# Fitting a nanobody to a bacterial endonuclease

A protein surface that mixes oily side chains with charged and polar groups poses a chemical problem. Covering the oily parts is generally favorable, but any polar group buried along with them loses its water and needs a new partner. The site considered here, on a bacterial endonuclease, presented such a mixture to a nanobody, a single antibody domain with three binding loops called CDR1, CDR2 and CDR3.

Target sequence: MWYVYVLQSLKNQNWFYKGSTPDLKRRFIQHSSGEVQSTKAYLPVRLVYYESYLTEKSARLRESNIKKSGSVWKPLMDRIKNSLLT

Starting nanobody: EVQLVESGGRLVRTGGSLRLSCAASGFTFGTYSMGWFRQAPGKEREVVAAIAYTFGETWHADFVKGRFTISRDNAKNTVYLQMNSLKPEDTAVYYCAAQRAAGIKREEYYDYWGQGTQVTVSS

Folding the sequences together gives this model.
């Protein structure tokens, strides 16, 4: 399984990181420990969403679409934000 | 109102065992990472162990590895610290703490703190 995931910065709560990984637990620990340069300045972060795909190719395509297309990202971001209100 | 209430601290002999509990209320427990900290007199407070909200991944400080085990029971809103093979240098006030994020070793990321429970290990 491959995962596409979203982290939220608690320092800047409108800032989100999108990524993919075959090992979500290990990757999240790397982010949280400050070992990932792209999220280091935005710590602390929390995991707020993930989805899984059988193949790496499908996950990487989804990650790419989320990153490059506001029409893909915005509805996802809105659902994530709504889920955090509870 | 958020509350973290530690219990179980007491006097024990070197080599003994003790289990601390921390009961949480006033927030959605399952979405918080939890940690145990300790402070000996005249020393800085230090992280002992932590457990993340996501997949229950744990971290233990090197000075307690193999001796202490953090765990949580989300149904009871409780985090535990099982302490085995206790040494006099483990004598401290132990604090339970909670954070929304996953920088689980960083004291500054913890939003809520308990009042502490005293653990004393005698020779």
């Amino acid at each position: 399984m491959w995962y596409v995931y979203v982290l939220q910065s608690l320092k800047n709560q409108n800032w989100f990181y999108k990524g993919s990984t075959p090992d979500l637990k290990r990757r999240f620990i790397q982010h949280s420990s400050g070992e990932v340069q792209s999220t280091k300045a935005y710590l602390p972060v929390r995991l707020v969403y993930y989805e899984s795909y059988l193949t790496e190719k499908s996950a990487r395509l989804r990650e790419s679409n989320i990153k490059k297309s506001g029409s893909v990202w915005k509805p996802l971001m809105d659902r994530i934000k709504n889920s955090l209100l509870t | 109102e958020v509350q973290l209430v530690e219990s179980g601290g007491r006097l024990v002999r070197t080599g003994g065992s003790l289990r601390l509990s921390c009961a949480a209320s006033g927030f959605t427990f399952g979405t918080y990472s939890m940690g145990w900290f300790r402070q000996a007199p005249g020393k800085e407070r230090e992280v002992v162990a932590a457990i993340a909200y996501t997949f229950g991944e744990t971290w233990h400080a090197d000075f307690v590895k193999g001796r202490f085990t953090i765990s949580r029971d989300n149904a009871k809103n409780t985090v535990y610290l099982q302490m085995n093979s206790l040494k006099p240098e483990d004598t401290a006030v132990y604090y339970c703490a909670a954070q929304r994020a996953a920088g689980i070793k960083r004291e500054e990321y913890y939003d809520y703190w308990g009042q502490g429970t005293q653990v004393t290990v005698s020779s």

All structures and outcomes were computed by modelling and comparing complexes, and none was measured. Numbering runs sequentially along each chain and follows no antibody scheme. Each candidate carried one substitution in the template, meaning the best nanobody up to that point.

## CDR2 and the target's helix and strand

Once Tyr53Ser was made, the predicted interaction with the target was severely undermined. In the template, this CDR2 tyrosine formed a hydrogen bond to the backbone of target Leu47, on a strand. With serine, the nanobody could not be placed reliably. Serine keeps a hydroxyl but lacks the ring's reach and bulk, either of which may have mattered.

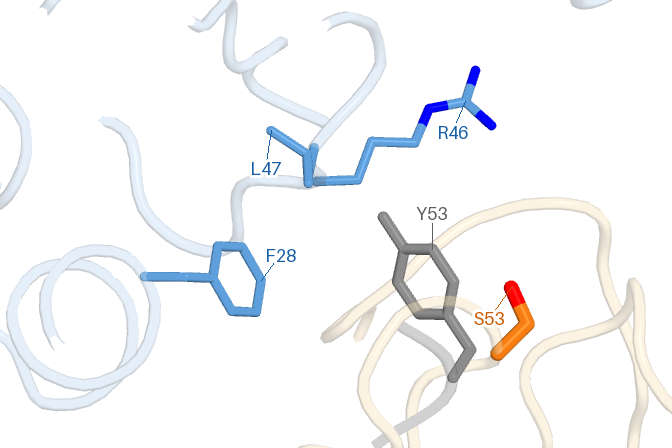
Tyr53Ser, with the old side chain in gray, the new one in orange, and target Phe28, Arg46 and Leu47 in blue. Each close-up shows one of several predicted models, with close polar atoms joined by dashes; only those that persist from model to model count as bonds in the text.

Against the target, Glu57Leu made for a better predicted binder, and this candidate became the template. The CDR2 glutamate had rested against target Lys25, while leucine reached both Lys25 and Ile29, a helical turn apart. Binder Tyr53 and Phe55 also gained contact with target Phe28, although binder Thr54 lost target Leu47. A lysine can suggest an acidic partner, but its hydrocarbon stem and the nearby isoleucine apparently suited leucine better.

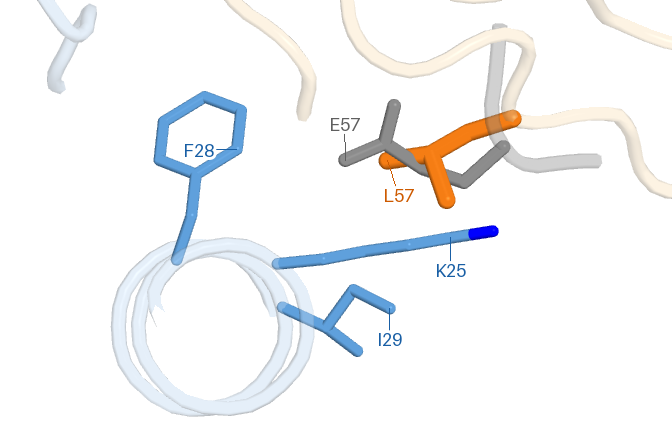
Glu57Leu beside target Lys25, Phe28 and Ile29.

## CDR3 and the target surface around Pro44

Ala101Gly was flagged as probably looser than the template in the prediction, and was set aside. The CDR3 alanine had sat against target Pro44, whereas glycine only grazed target Leu10, Val45 and Arg46. A new hydrogen bond between the backbones of binder Ala102 and target Val45 seemingly did not repay the lost packing in this template.

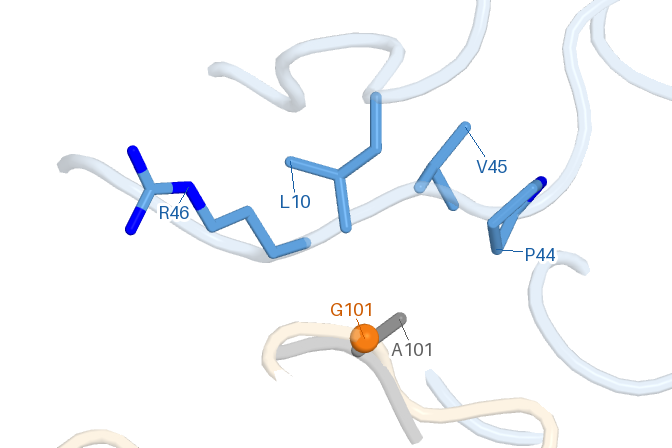
Ala101Gly with target Leu10, Pro44, Val45 and Arg46.

Predicted binding after Tyr109Met was much weaker. This CDR3 tyrosine had lain against target Pro44, and the methionine candidate found no dependable binding position. Aromatic rings often pair well with proline, and a flexible chain was probably a poor replacement for that flat face.

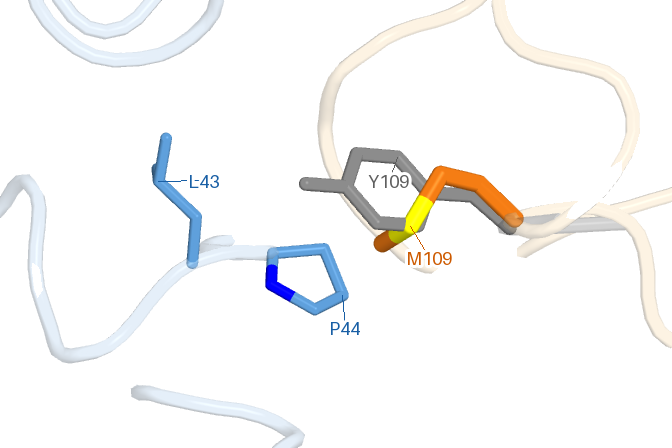
Tyr109Met laid onto the template's pose, near target Leu43 and Pro44.

Once Ala102Gln was introduced in CDR3, the modelled interaction was greatly weakened. Alanine had contacted target Phe28, but with glutamine the arrangement of the complex was uncertain. A space suited to a methyl group may not have accommodated a longer, polar side chain.

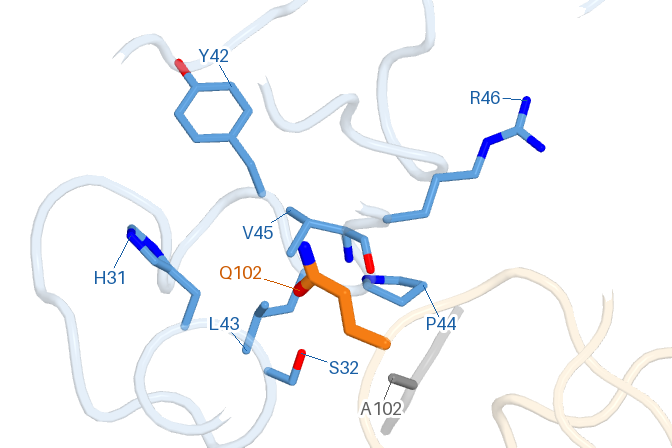
Ala102Gln laid onto the template's pose, among target His31, Ser32 and Tyr42 through Arg46.

## Positions across the three CDRs

Ala52Pro made for a far worse predicted binder. The CDR2 alanine had no consistent contact with the target, yet proline left the nanobody without a convincing placement. Lost contacts could not explain this. Proline restricts the backbone and removes an amide hydrogen, so it may have distorted the loop.

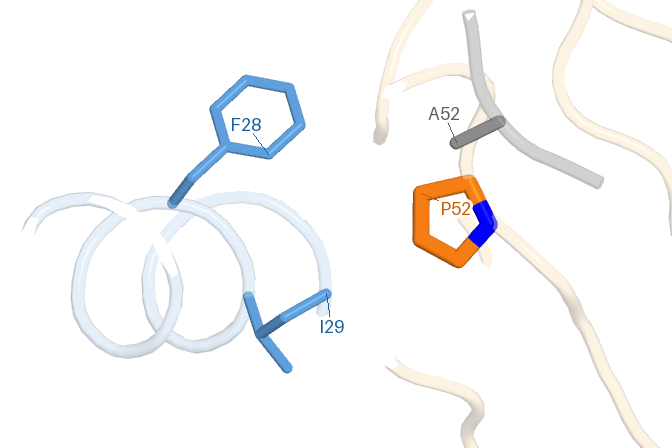
Ala52Pro near target Phe28 and Ile29.

The prediction flagged Tyr109Gln as probably far looser than the template. In place of the tyrosine's contact with target Pro44, there was no trustworthy complex to inspect. Polar glutamine had fared like nonpolar methionine, which suggested that the ring itself mattered.

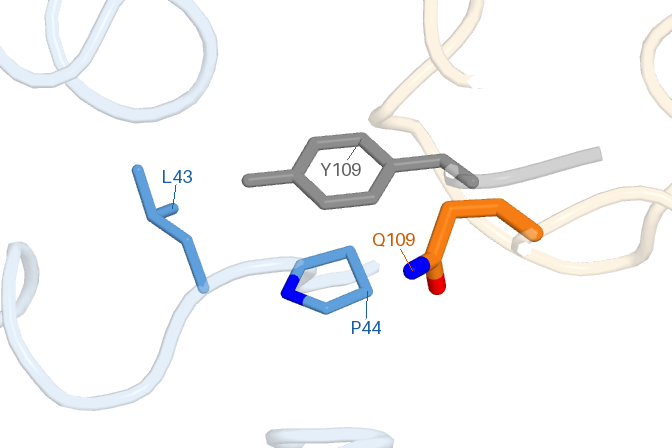
Tyr109Gln beside target Leu43 and Pro44.

Computed binding after Thr28His was about the same, and the template was retained. In CDR1, threonine had only brushed Thr86, the last residue of the target chain. Histidine settled against it and formed a hydrogen bond to its backbone. Chain ends are often mobile and well hydrated, which might explain why the added contacts brought no clear benefit.

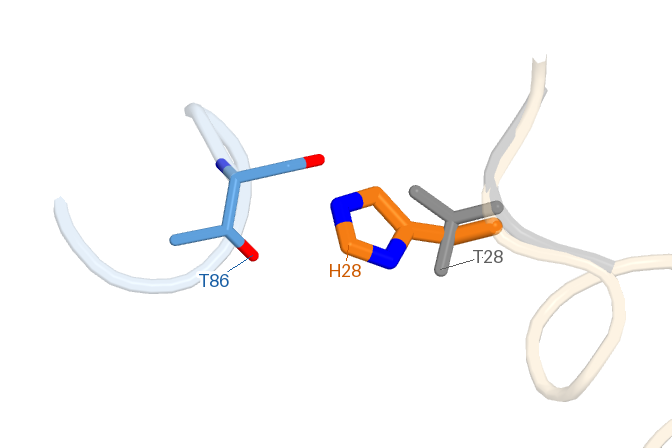
Thr28His next to target Thr86.

Once Ala101Pro was made in CDR3, the predicted interaction was badly undermined. Alanine's contact with target Pro44 gave way to a complex with no well-defined arrangement. The proline ring may have been too bulky here, or may have forced an unsuitable backbone shape.

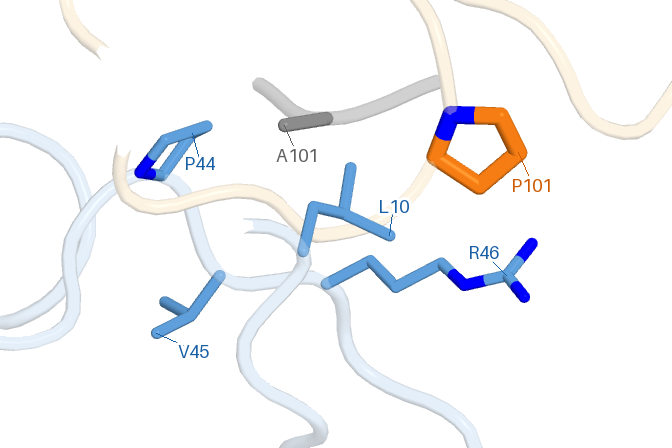
Ala101Pro laid onto the template's pose, with target Leu10, Pro44, Val45 and Arg46.

## CDR2 around target Phe28

Against the target, Phe55Ser made for a much poorer binder in the model, with no reliable docking position. The phenylalanine had touched target Leu24, Lys25 and Phe28 on the helix and Leu47 on the strand. A small, polar serine presumably could not span that largely hydrocarbon surface.

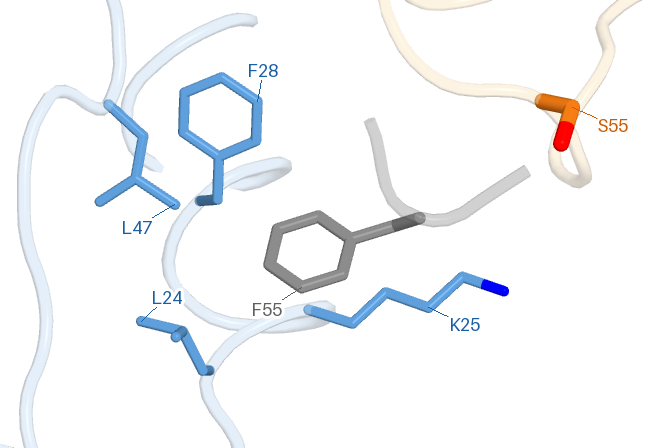
Phe55Ser laid onto the template's pose, among target Leu24, Lys25, Phe28 and Leu47.

Ala52Leu was flagged as probably tighter than the template in the prediction, and was carried forward alongside Glu57Leu. Where alanine had lacked a steady partner, leucine reached target Phe28, and the nanobody shifted on the target. Binder Thr54, Phe55 and Leu57 gained contacts with target Leu47, Tyr50 and Phe28, respectively.

In exchange, binder Tyr53 and Phe55 left target Phe28, and Tyr53 gave up its hydrogen bond to target Leu47. Leucine plausibly helped by adding nonpolar reach without proline's backbone constraint, though its own contact could not be separated from the wider rearrangement.

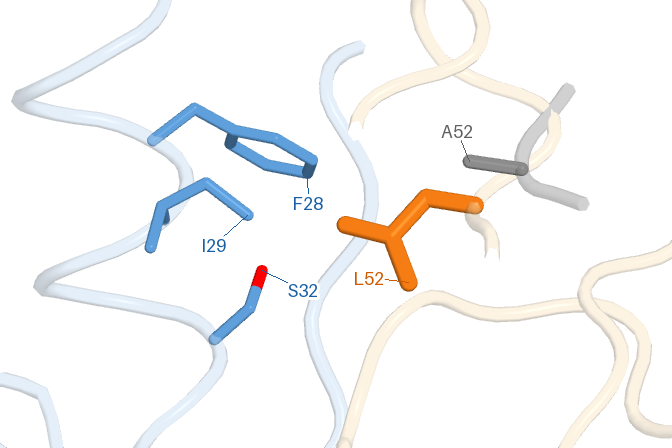
Ala52Leu with target Phe28, Ile29 and Ser32.

## CDR3 between the target's loops and helix

Predicted binding after Ala101Val was far weaker. In the new template, alanine lay against target Leu10 and Pro44, and valine yielded no credible placement. Valine branches right beside the backbone and, like proline, may have crowded this spot.

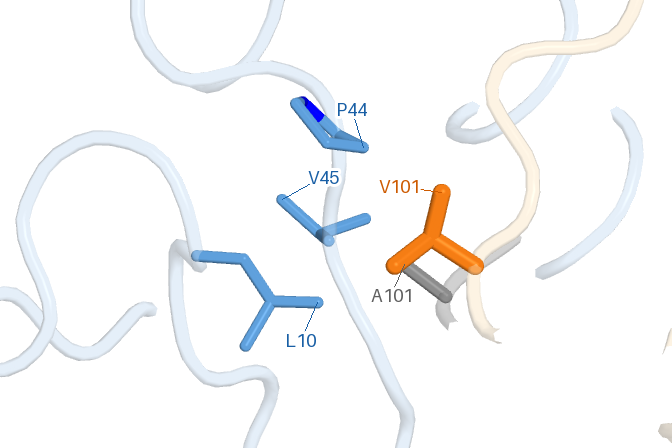
Ala101Val near target Leu10, Pro44 and Val45.

Once Ala101Gly was made in this template, the predicted interaction was greatly strengthened, and the substitution was kept. Glycine traded alanine's packing on target Leu10 and Pro44 for glancing contact with those residues and Val45. The backbone of binder Ala102 also lost a hydrogen bond to target Ser32.

These contacts did not explain the gain. Glycine may have relieved crowding or backbone strain in the shifted complex. The same substitution had been unfavorable before Ala52Leu, the only difference between the two templates, so its value depended on a residue in another loop.

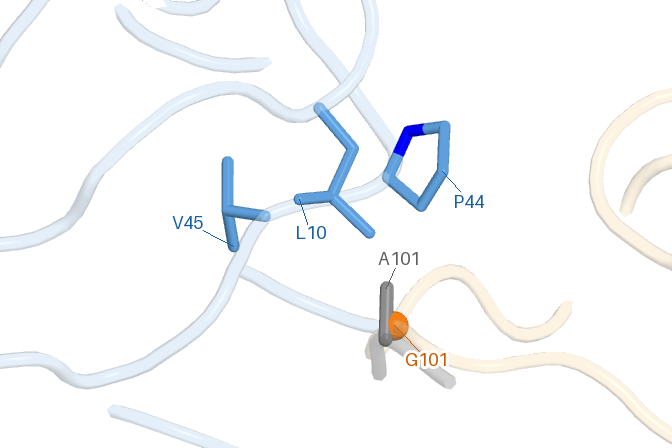
Ala101Gly beside target Leu10, Pro44 and Val45.

Ile104Lys made for a far worse predicted binder. Isoleucine had nestled against target Ser32 and Ser33 on the helix, with a hydrogen bond joining its backbone to that of Ser32. The lysine candidate could not be positioned with confidence, perhaps because a flexible, charged chain supported that close approach poorly.

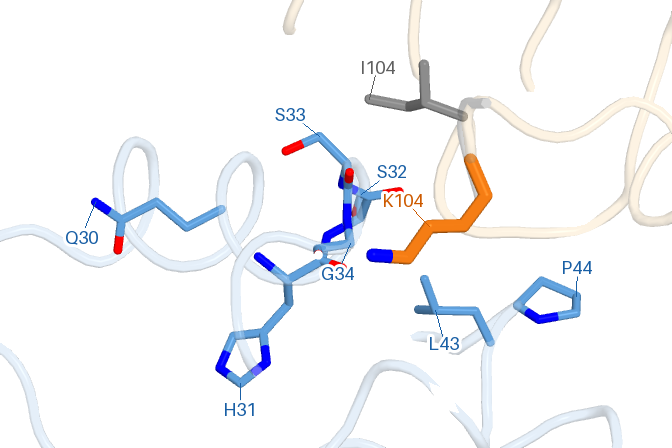
Ile104Lys laid onto the template's pose, with target Gln30 through Gly34, Leu43 and Pro44.

The model flagged Ile104Gln as probably much looser than the template. No dependable complex replaced the one in which isoleucine met target Ser32 and Ser33. Since glutamine is neutral, charge alone could not account for both results, and isoleucine's shape or nonpolar character seemed the likelier requirement.

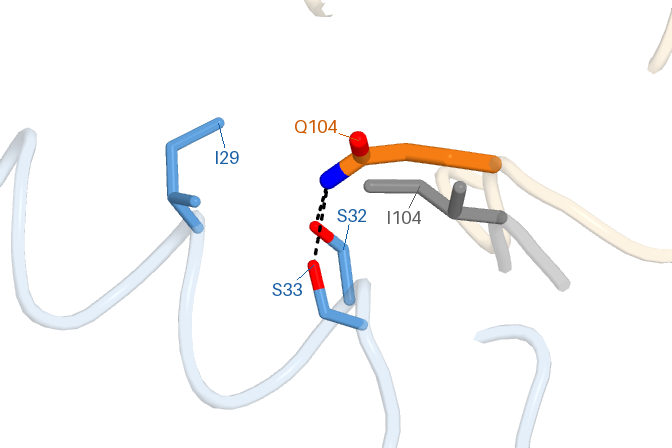
Ile104Gln near target Ile29, Ser32 and Ser33.

Binding after Tyr109Leu was computed to be much weaker. Leucine touched target Leu43 and Pro44, as tyrosine had, and binder Arg106 even gained a hydrogen bond to the backbone of target Lys40. The contacts therefore left the decline unexplained. Together with methionine and glutamine, however, leucine pointed to a preference for an aromatic face at this position.

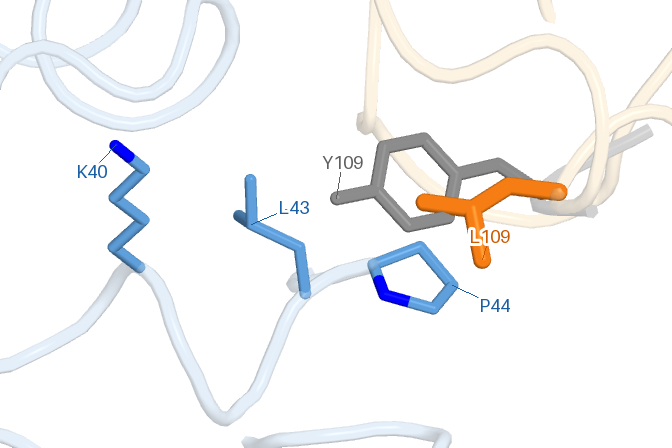
Tyr109Leu with target Lys40, Leu43 and Pro44.

Once Ile104Trp was made, the modelled interaction was sharply undermined. Tryptophan only skimmed target Ile29 and Ser33, losing isoleucine's packing and its backbone hydrogen bond to target Ser32. Binder Thr54, Leu57 and Lys105 lost their respective contacts with target Leu47, Phe28 and Ser33.

Binder Tyr53 gained contact with target Phe28 and Arg46 and recovered its hydrogen bond to target Leu47, but this did not compensate. Hydrophobicity alone was apparently insufficient at position 104, where the large ring may not have fitted.

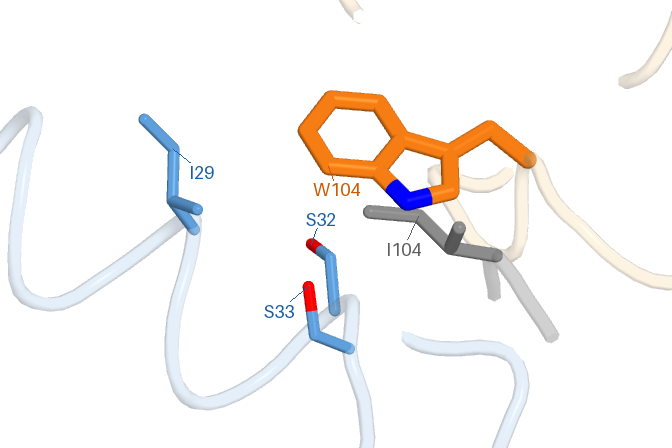
Ile104Trp beside target Ile29, Ser32 and Ser33.

Against the target, Arg100Ile made for an essentially unchanged binder in the prediction, and it was not adopted. Arginine had scarcely reached target Leu10, whereas isoleucine packed against it. The pairing was chemically reasonable, but seemed to add little overall.

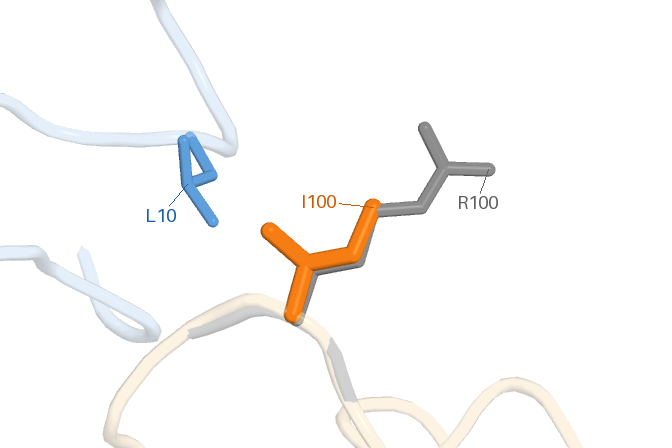
Arg100Ile next to target Leu10.

Predicted binding after Ile104Tyr was far weaker. Isoleucine's close fit to target Ser32 and Ser33 gave way to an uncertain placement. As with tryptophan, a broad ring was probably the wrong shape to replace a compact, branched side chain.

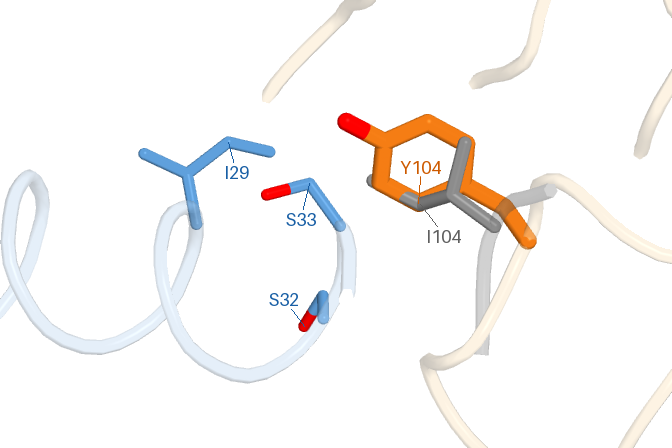
Ile104Tyr with target Ile29, Ser32 and Ser33.

## The interface as a whole

The best design overall combined Ala52Leu, Glu57Leu and Ala101Gly. It was predicted to bind far better than the starting nanobody, and its interface was modelled with confidence.

Final nanobody: EVQLVESGGRLVRTGGSLRLSCAASGFTFGTYSMGWFRQAPGKEREVVAAILYTFGLTWHADFVKGRFTISRDNAKNTVYLQMNSLKPEDTAVYYCAAQRGAGIKREEYYDYWGQGTQVTVSS

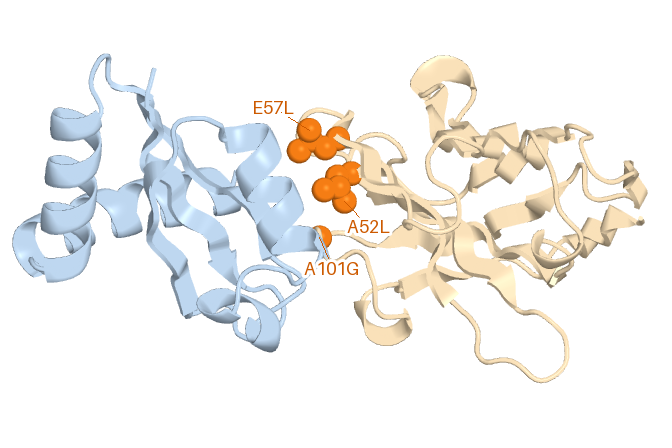
The final complex, with the target in pale blue, the binder in pale orange, and the side chains that differ from the start as orange spheres.

The predictions favored a largely nonpolar CDR2 over the target's helix and adjoining strand. Binder Leu52 met target Phe28, binder Leu57 covered target Lys25, Phe28 and Ile29, and the ring of binder Phe55 spanned target Leu24, Lys25, Leu47 and Tyr50. Binder Thr54 and Trp59 added contacts but were never varied. Tyrosine was preferred to serine at binder position 53, although that comparison preceded the shift in pose.

In CDR3, the predictions favored small residues at positions 101 and 102. Glycine was preferred at 101 only with Leu52 present, while Ala102 touched target Phe28 and bonded to target Val45 through their backbones. Binder position 104 was best served by compact, nonpolar isoleucine against target Ser32 and Ser33, and position 109 by aromatic tyrosine against target Leu43 and Pro44.

The binder changes to avoid, by these predictions, were proline at 52, serine at 53 or 55, larger residues at 101 or 102, polar or aromatic replacements at 104, and loss of the ring at 109. Extra contacts from binder positions 28 and 100 made little difference. The modelled target favored well-fitted nonpolar side chains around its Phe28 and Pro44, together with a CDR3 backbone close enough to form hydrogen bonds with its own.